Scientist: A tryptophan sits in a loop of our target, a type 1 fimbria pilin from Atlantibacter, next to a stretch of strand. The binder is a nanobody, and both chains are numbered sequentially, without an antibody scheme.

The target is: MKKISRIAAVAALFATASAWAVNTSQDTSAVLTITGSVTQQNSACAVSLTKSSITLSSDVSNIVTQGEDATFIEPVAVSITDESGNWSQSCQQAIDQNQLAIRFTGTADNSEGSVLANMASTDGAASGVGVGIFSQAKQPISVNTGVMKLMDSNNGGIFGLQLVKLKNQTVTTGKVSSVVTVEIVRL

The starting nanobody is: QVQLQESGGGTVQPGGSLKLSCSAAPELPLRDYSLGWFRQAPGQEREFVAGISKSGDSTYYADSVKGRFTISRDNAMNAVYLQMNSVKAEDTAVYYCAAKRVYRRSRVRLFEEYWGQGTQVTVSS

The two are predicted to dock like this:
């Protein structure tokens, strides 16, 4: 009885990202993924963004510590409309009555949990940094627990991103990757 | 450079009427957009005045202007209008037109919008 066993070779493809040593400038990016709708009676308020992807680049000597105000933000505008993109009186009334806000949901950092964690692969990933979310006034908005209030008469507002140092951690340079969900919440 | 341009602003007496116009170059076909009017008085934030859907089937008004102002669109003229009747001193502001559309790219809901530079409306006796 002749039996030929074929060993299935599992080829693991290693995608190696180039690791950069610390220089005066380091390119990083944060990718936003947005889904959200809120239904109120016979109407829904939907959130739209100006950008779905942001590239952040910062010198680690110039970034702020989590909990501090931003020194610079990469801005993203939000728009609140009906599902078809029209300005909606019911959504505007809800905003005017302080009934709607924006929450930023994602994987929190492993220090204070107030900013987005770096989700980049371990090969070439920066450590001791995260992605801070900020109001247009550069004040921090905590991931998962904070809200951006919609005080703008344009059915929307502006938030921004900046790389930040995590408290009690040593910063090393490298790649940063994060995902945040921007959602409408009822207050 | 694509832009919206308002016209028809000026001085009007209380109780009077004024018609604002807003047009765009052909490179910005307003028929593809939801259109709106906003206003900003000195020291105040910009506020919504009126909006009209892309199809023209729906119109929206701030409570402060409802029954007095009428928004309309003319896609052939690539324009949006605001008819202001029974004006009040509180209507004094810079009026801006805006165009907005929403679209999806993959799973992300995105928008673009364009704004005019504004036209002054002054209600005074």
């Amino acid at each position: 009885m002749k039996k030929i066993s074929r060993i299935a070779a599992v080829a693991a493809l290693f995608a190696t990202a180039s690791a950069w040593a610390v220089n005066t400038s380091q390119d990083t990016s944060a990718v936003l993924t947005i889904t959200g709708s809120v239904t109120q009676q016979n109407s829904a308020c939907a959130v739209s963004l100006t950008k779905s992807s942001i590239t952040l680049s910062s010198d680690v000597s110039n970034i702020v510590t989590q909990g501090e105000d931003a020194t610079f933000i990469e801005p993203v505008a939000v728009s609140i409309t009906d599902e078809s993109g029209n300005w909606s009186q019911s959504c505007q009334q809800a905003i005017d009555q302080n009934q709607l806000a924006i929450r930023f949901t994602g994987t929190a950092d492993n220090s204070e949990g107030s900013v987005l964690a770096n989700m980049a692969s371990t090969d070439g990933a920066a450590s001791g940094v995260g992605v801070g979310i900020f109001s247009q006034a550069k004040q921090p908005i905590s991931v998962n627990t904070g809200v951006m209030k919609l005080m703008d008469s344009n059915n929307g507002g502006i938030f921004g991103l900046q790389l930040v140092k995590l408290k009690n951690q040593t910063v090393t340079t490298g790649k940063v990757s994060s995902v945040v969900t921007v959602e409408i919440v009822r207050l | 450079q694509v832009q919206l341009q308002e016209s028809g602003g000026g001085t009007v007496q209380p109780g009077g009427s004024l018609k604002l116009s807003c047009s765009a170059a052909p490179e910005l076909p307003l028929r593809d957009y939801s259109l709106g009017w906003f206003r900003q008085a000195p020291g105040q934030e910009r506020e919504f005045v009126a909006g009209i859907s892309k199809s023209g089937d729906s119109t929206y008004y701030a409570d402060s202007v409802k029954g007095r102002f009428t928004i309309s669109r003319d896609n052939a003229m690539n324009a949006v209008y605001l008819q202001m009747n029974s004006v009040k001193a509180e209507d004094t502001a810079v009026y801006y037109c805006a165009a907005k559309r929403v679209y999806r790219r993959s799973r992300v809901r995105l928008f673009e919008e364009y704004w005019g530079q504004g036209t002054q409306v002054t209600v005074s006796s």

Colleague: Nothing here has been made or assayed, so every structure and outcome is a prediction. That tryptophan, target W87, lies against binder S34, F38, F48, Y60, A98 and K100. Binder CDR3 runs along the target strand, where its R109 and F111 form backbone hydrogen bonds with target L49.

Scientist: What happens with binder changes G36M and R109M?

Colleague: Predicted binding is far weaker, and the mutant has no reliable pose. In the parent, R109 hydrogen-bonds to target S48 and the E83 backbone, which methionine's side chain cannot do. In CDR1, G36 just grazes target W87, so methionine may crowd that ring. Either change could be responsible.

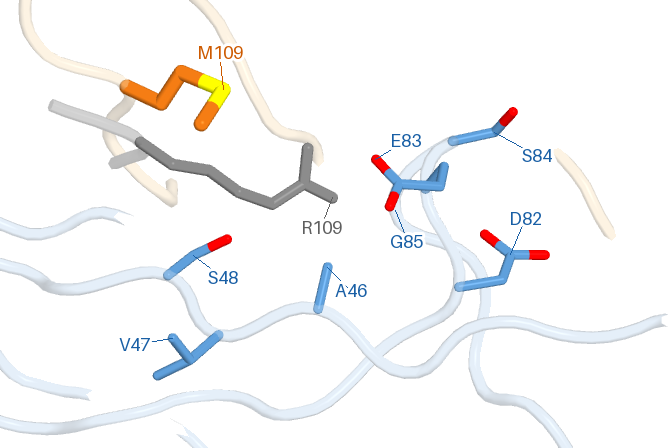
R109M, laid onto the parent's pose near target A46, S48 and E83, with the old side chain gray, the new one orange and target residues blue. Only one of the repeated predictions is pictured each time, with dashes for its possible hydrogen bonds; the text goes by what most predictions agree on, which may be fewer bonds.

Scientist: And V108I with L110D, both in CDR3?

Colleague: Predicted affinity is much lower, with no dependable placement. The parent's V108 rests on target S52, and its L110 on L49, K51 and S52. Isoleucine is a modest change, so I suspect the aspartate, which puts a charge where a hydrophobic side chain was packed.

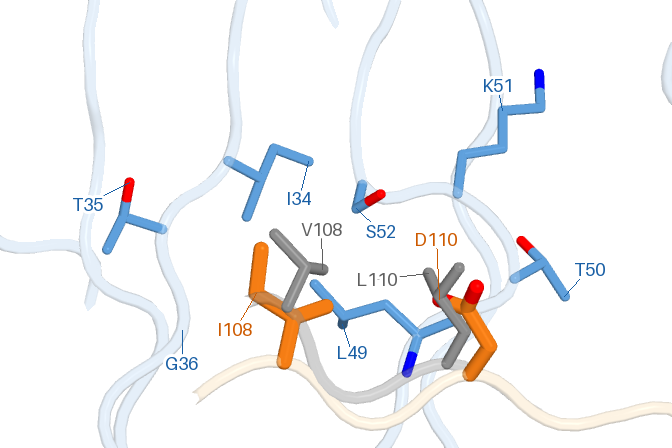
V108I and L110D near target L49, K51 and S52.

Scientist: How about S53H, V102M and F111M?

Colleague: Predicted binding is weaker. Binder H53 gains packing on target N86 as Y60 loses it, and M102 reaches target S84 as well as G85. M111 keeps the backbone bond but packs only on target S48 and S79, whereas phenylalanine also covered L49, T50, A77 and V78. Losing that broad ring probably outweighs the gains.

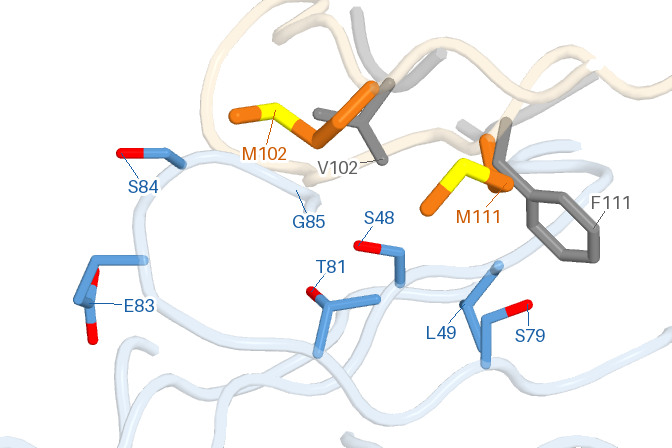
F111M and V102M near target S48, L49, S79, S84 and G85.

Scientist: What do S34A and L110P do?

Colleague: They leave predicted affinity far lower. Binder A34 still packs on target W87 but loses serine's hydrogen bond to N86. P110 hardly reaches target L49, and the backbone pairing with L49 shifts from binder R109 and F111 to V108. Proline, rigid and lacking an amide hydrogen, plausibly disrupts that strand pairing.

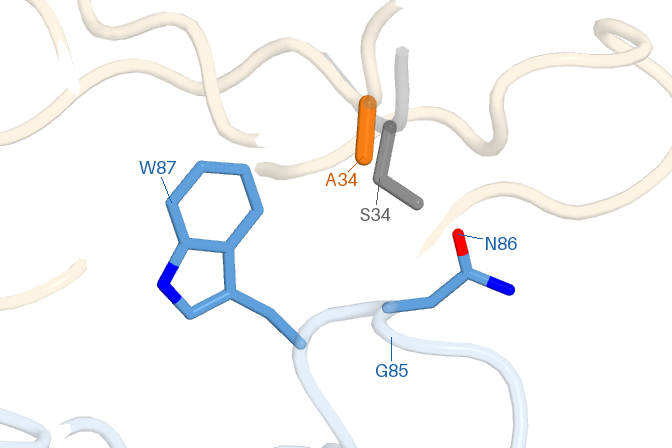
S34A near target G85, N86 and W87.

Scientist: Take V108K, L110P and F111N together.

Colleague: Predicted binding is much weaker, and no pose can be trusted. The parent lays three hydrophobic side chains on the target around L49 and S52. Swapping them for a charge, a proline and a small amide presumably dismantles that packing.

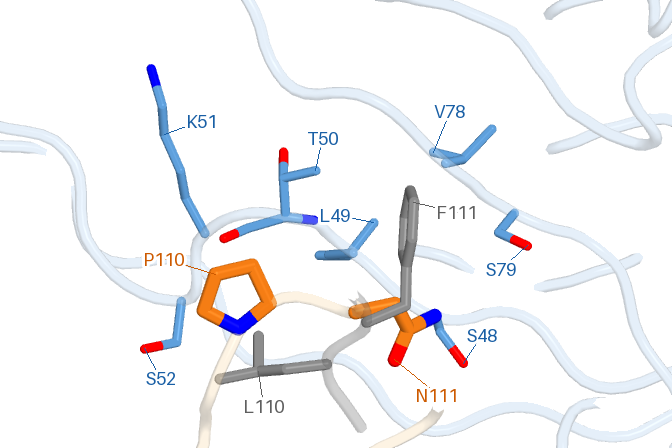
F111N and L110P, laid onto the parent's pose near target L49, K51, S52 and V78.

Scientist: What about G36A, S53T and R109S?

Colleague: Predicted affinity is about the same. Binder A36 and T53 turn glancing contacts into packing on target W87 and N86, respectively. S109 gives up arginine's contacts with target A46 and E83 but keeps the backbone bond to L49. The arginine thus seems dispensable, unless the gains mask its loss.

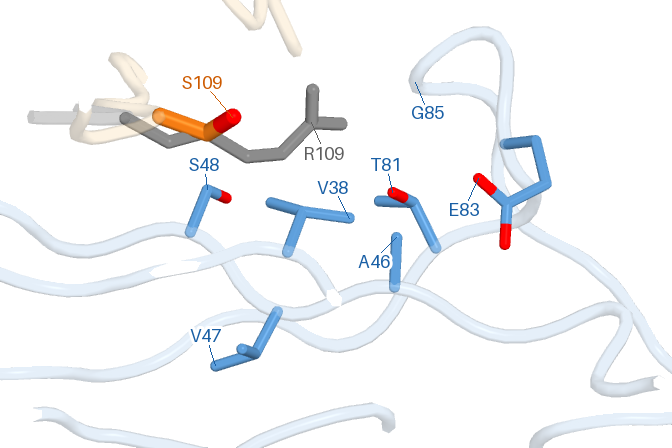
R109S near target A46, S48 and E83.

Scientist: And S34A with Y60A?

Colleague: Predicted binding is stronger, and this mutant becomes the parent. A34 again loses the bond to target N86. In CDR2, Y60 packed on target N86 and W87, while A60 meets S88 and Q89 instead. Perhaps smaller side chains let the target loop sit more comfortably, though neither change is isolated. This also points to the proline as the trouble in the earlier S34A mutant.

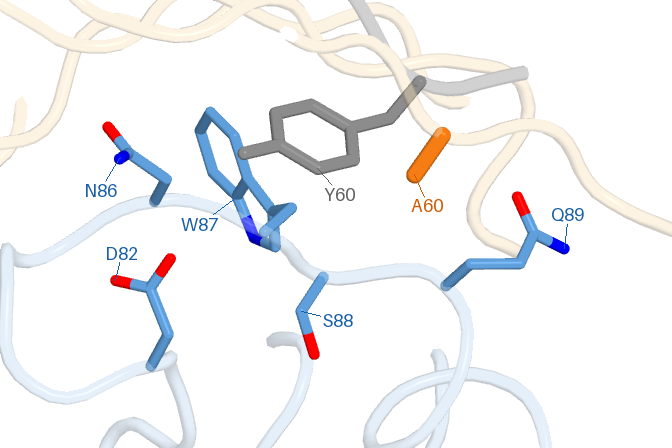
Y60A near target N86, W87, S88 and Q89.

Scientist: On that parent, what comes of T59A, V108T and L110I?

Colleague: There is no real shift in predicted affinity, so the parent stays. Binder position 59 loses a faint contact with target Q89. T108 adds target L49 to its S52 contact, while I110 trades L49 for T50 and keeps K51 and S52. That looks like an even exchange.

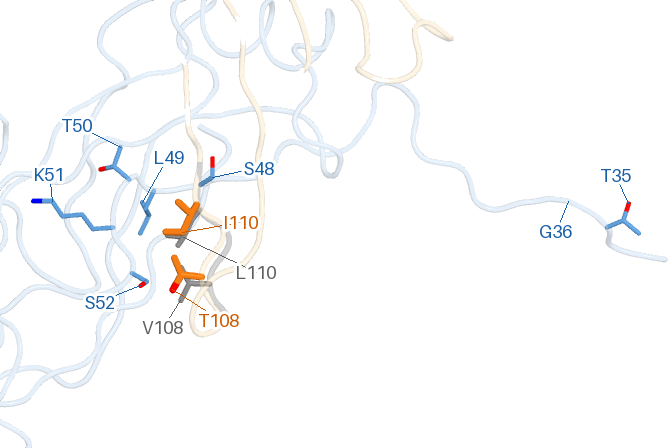
L110I and V108T near target L49, T50, K51 and S52.

Scientist: And just V108T and L110I?

Colleague: Predicted binding again matches the parent's, with the same packing at both positions. Comparing the two mutants suggests T59A matters little.

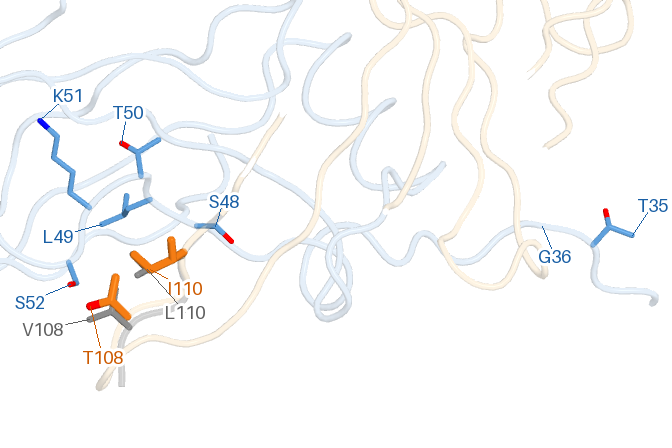
L110I and V108T near target S48, L49, T50 and S52.

Scientist: What about L28F, T59A and E113I?

Colleague: Predicted affinity is higher, and all three carry forward. The contacts hardly explain it. Binder position 28 has no steady target contact before or after, position 59 only brushes target Q89, and I113 newly grazes target W87. Binder A60 now packs on W87 too, though binder D63 comes near the like charge of target D96.

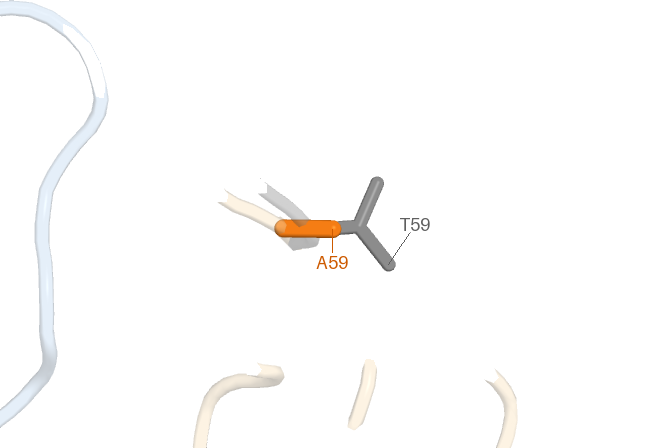
T59A, with no target residue close enough to be drawn.

Scientist: How do G51L, R107T and R109K fare?

Colleague: Predicted binding is far weaker, without a credible pose. The parent's G51 skims target W87, its R107 skims target G36, and its R109 lies across A46, S48 and E83. Since serine was tolerated at 109, I suspect leucine crowds the tryptophan, but the changes aren't separated.

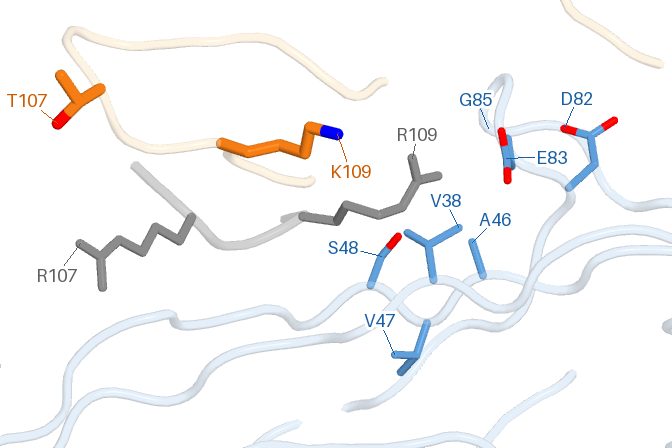
R109K and R107T, laid onto the parent's pose near target V38, A46, S48 and E83.

Scientist: And S53N, A59N and L110G?

Colleague: Predicted affinity ends up much lower. The asparagines keep the old contacts with target N86 and Q89, but G110 only brushes target S48 and L49, abandoning K51 and S52. Binder K54 also loses its backbone bond to N86. A new salt bridge from binder R109 to target E83 apparently cannot make up for these losses.

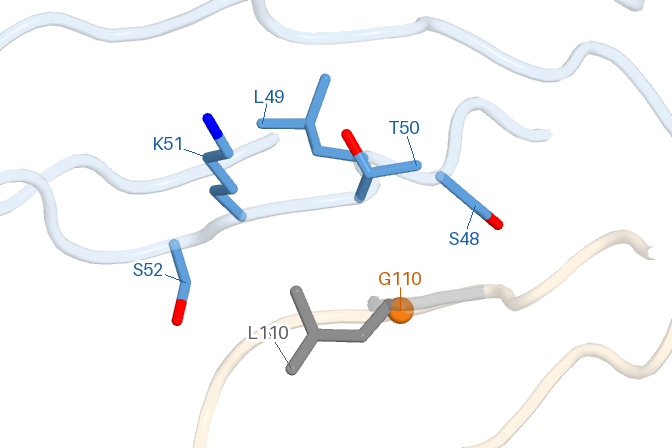
L110G near target L49, K51 and S52.

Scientist: What happens with K54I and K100H?

Colleague: This mutant has stronger predicted binding and takes over as parent. In CDR2, I54 keeps the backbone bond to target N86. In CDR3, H100 retains lysine's hydrogen bond to target S79 and packing on W87, then adds packing on S79, T81 and G85 and a bond to the G85 backbone. A compact polar ring seems to suit this junction of strand and loop. Binder R109 also forms the salt bridge with target E83, and K54I may contribute as well.

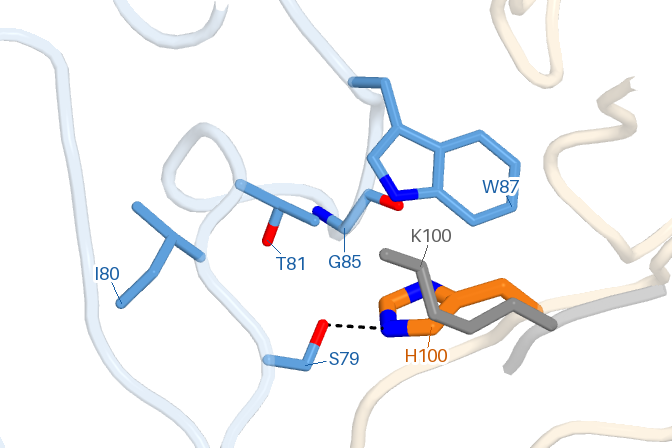
K100H near target S79, T81, G85 and W87.

Scientist: And V102P with L110I?

Colleague: Predicted affinity is lower. Binder P102 still meets target G85, but H100 stops packing there and R109 loses its salt bridge. I110 keeps target K51 and S52 but drops L49. Isoleucine was tolerated alongside V108T, so proline may be distorting CDR3, or I110 may need T108 to cover L49.

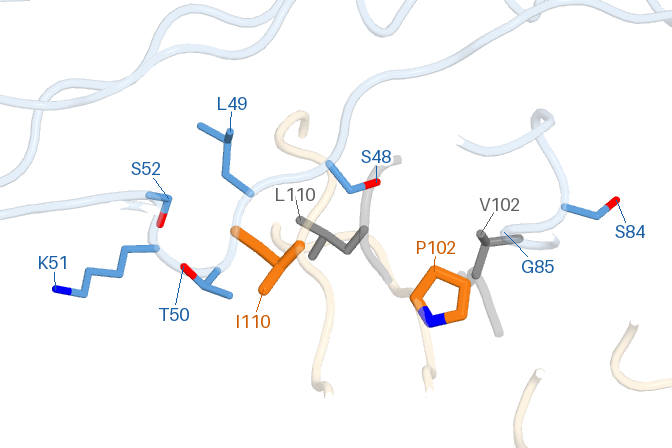
L110I and V102P near target L49, K51, S52 and G85.

Scientist: What about A34E and A60L?

Colleague: Predicted binding becomes far weaker, although both side chains gain contacts. E34 adds packing on target N86 and a bond to the W87 backbone, and L60 adds W87 to S88 and Q89. Meanwhile binder F48, S53 and Y61 lose their contacts with target Q92, N86 and Q89, respectively. Extra bulk may displace the loop, and burying a carboxylate could be costly.

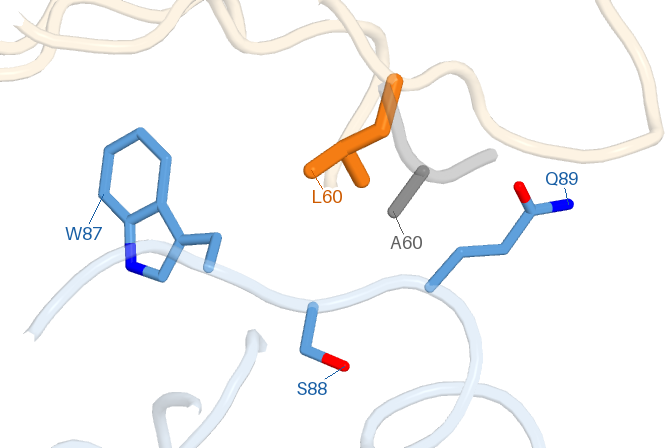
A60L near target W87, S88 and Q89.

Scientist: And R104Q with I113H?

Colleague: Predicted affinity is essentially unchanged, so the parent stays. Binder position 104 has no steady target contact either way. H113 packs on target W87, which isoleucine only grazed, but binder H100 loses its bond to the G85 backbone, perhaps cancelling the gain.

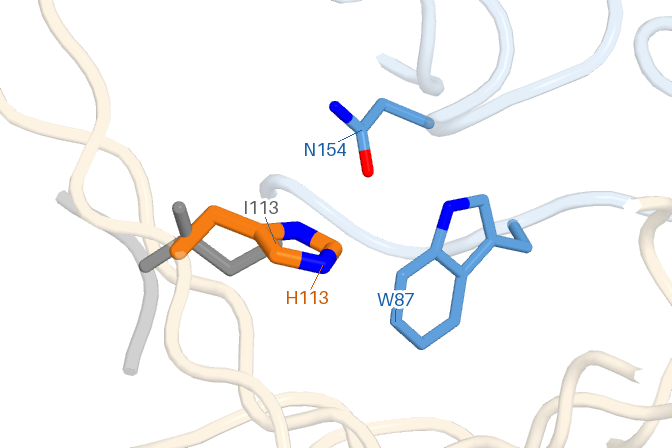
I113H near target W87 and N154.

Scientist: Which design comes out best overall?

Colleague: The one carrying L28F, S34A, K54I, T59A, Y60A, K100H and E113I. Its modelled interface is confident, and its predicted binding is far stronger than the starting nanobody's.

Its sequence is: QVQLQESGGGTVQPGGSLKLSCSAAPEFPLRDYALGWFRQAPGQEREFVAGISISGDSAAYADSVKGRFTISRDNAMNAVYLQMNSVKAEDTAVYYCAAHRVYRRSRVRLFEIYWGQGTQVTVSS

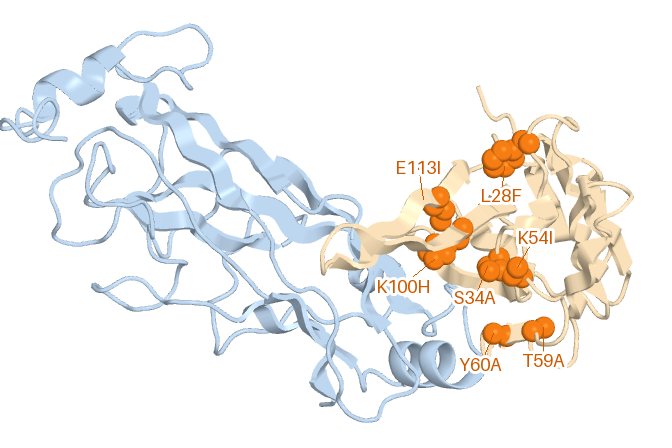
The final complex, with the target pale blue, the binder pale orange and side chains that differ from the start as orange spheres.

Scientist: So what does this target want from a binder?

Colleague: The predictions favor a grip on both loop and strand. Around target W87, they favor binder F38 and F48 with small neighbors: alanine at 34 and 60, glycine or alanine at 36, and probably glycine at 51. Histidine at binder 100 links that loop to target S79 and T81. Along the strand, they favor backbone pairing of binder 109 and 111 with target L49, leucine or a similar branched hydrophobe at 110, and phenylalanine at 111. Arginine at 109 reaches target E83 but appears less essential. They disfavor proline, glycine or aspartate at 110, loss of the ring at 111, and added bulk or charge at 34 and 60, even when it makes more contacts.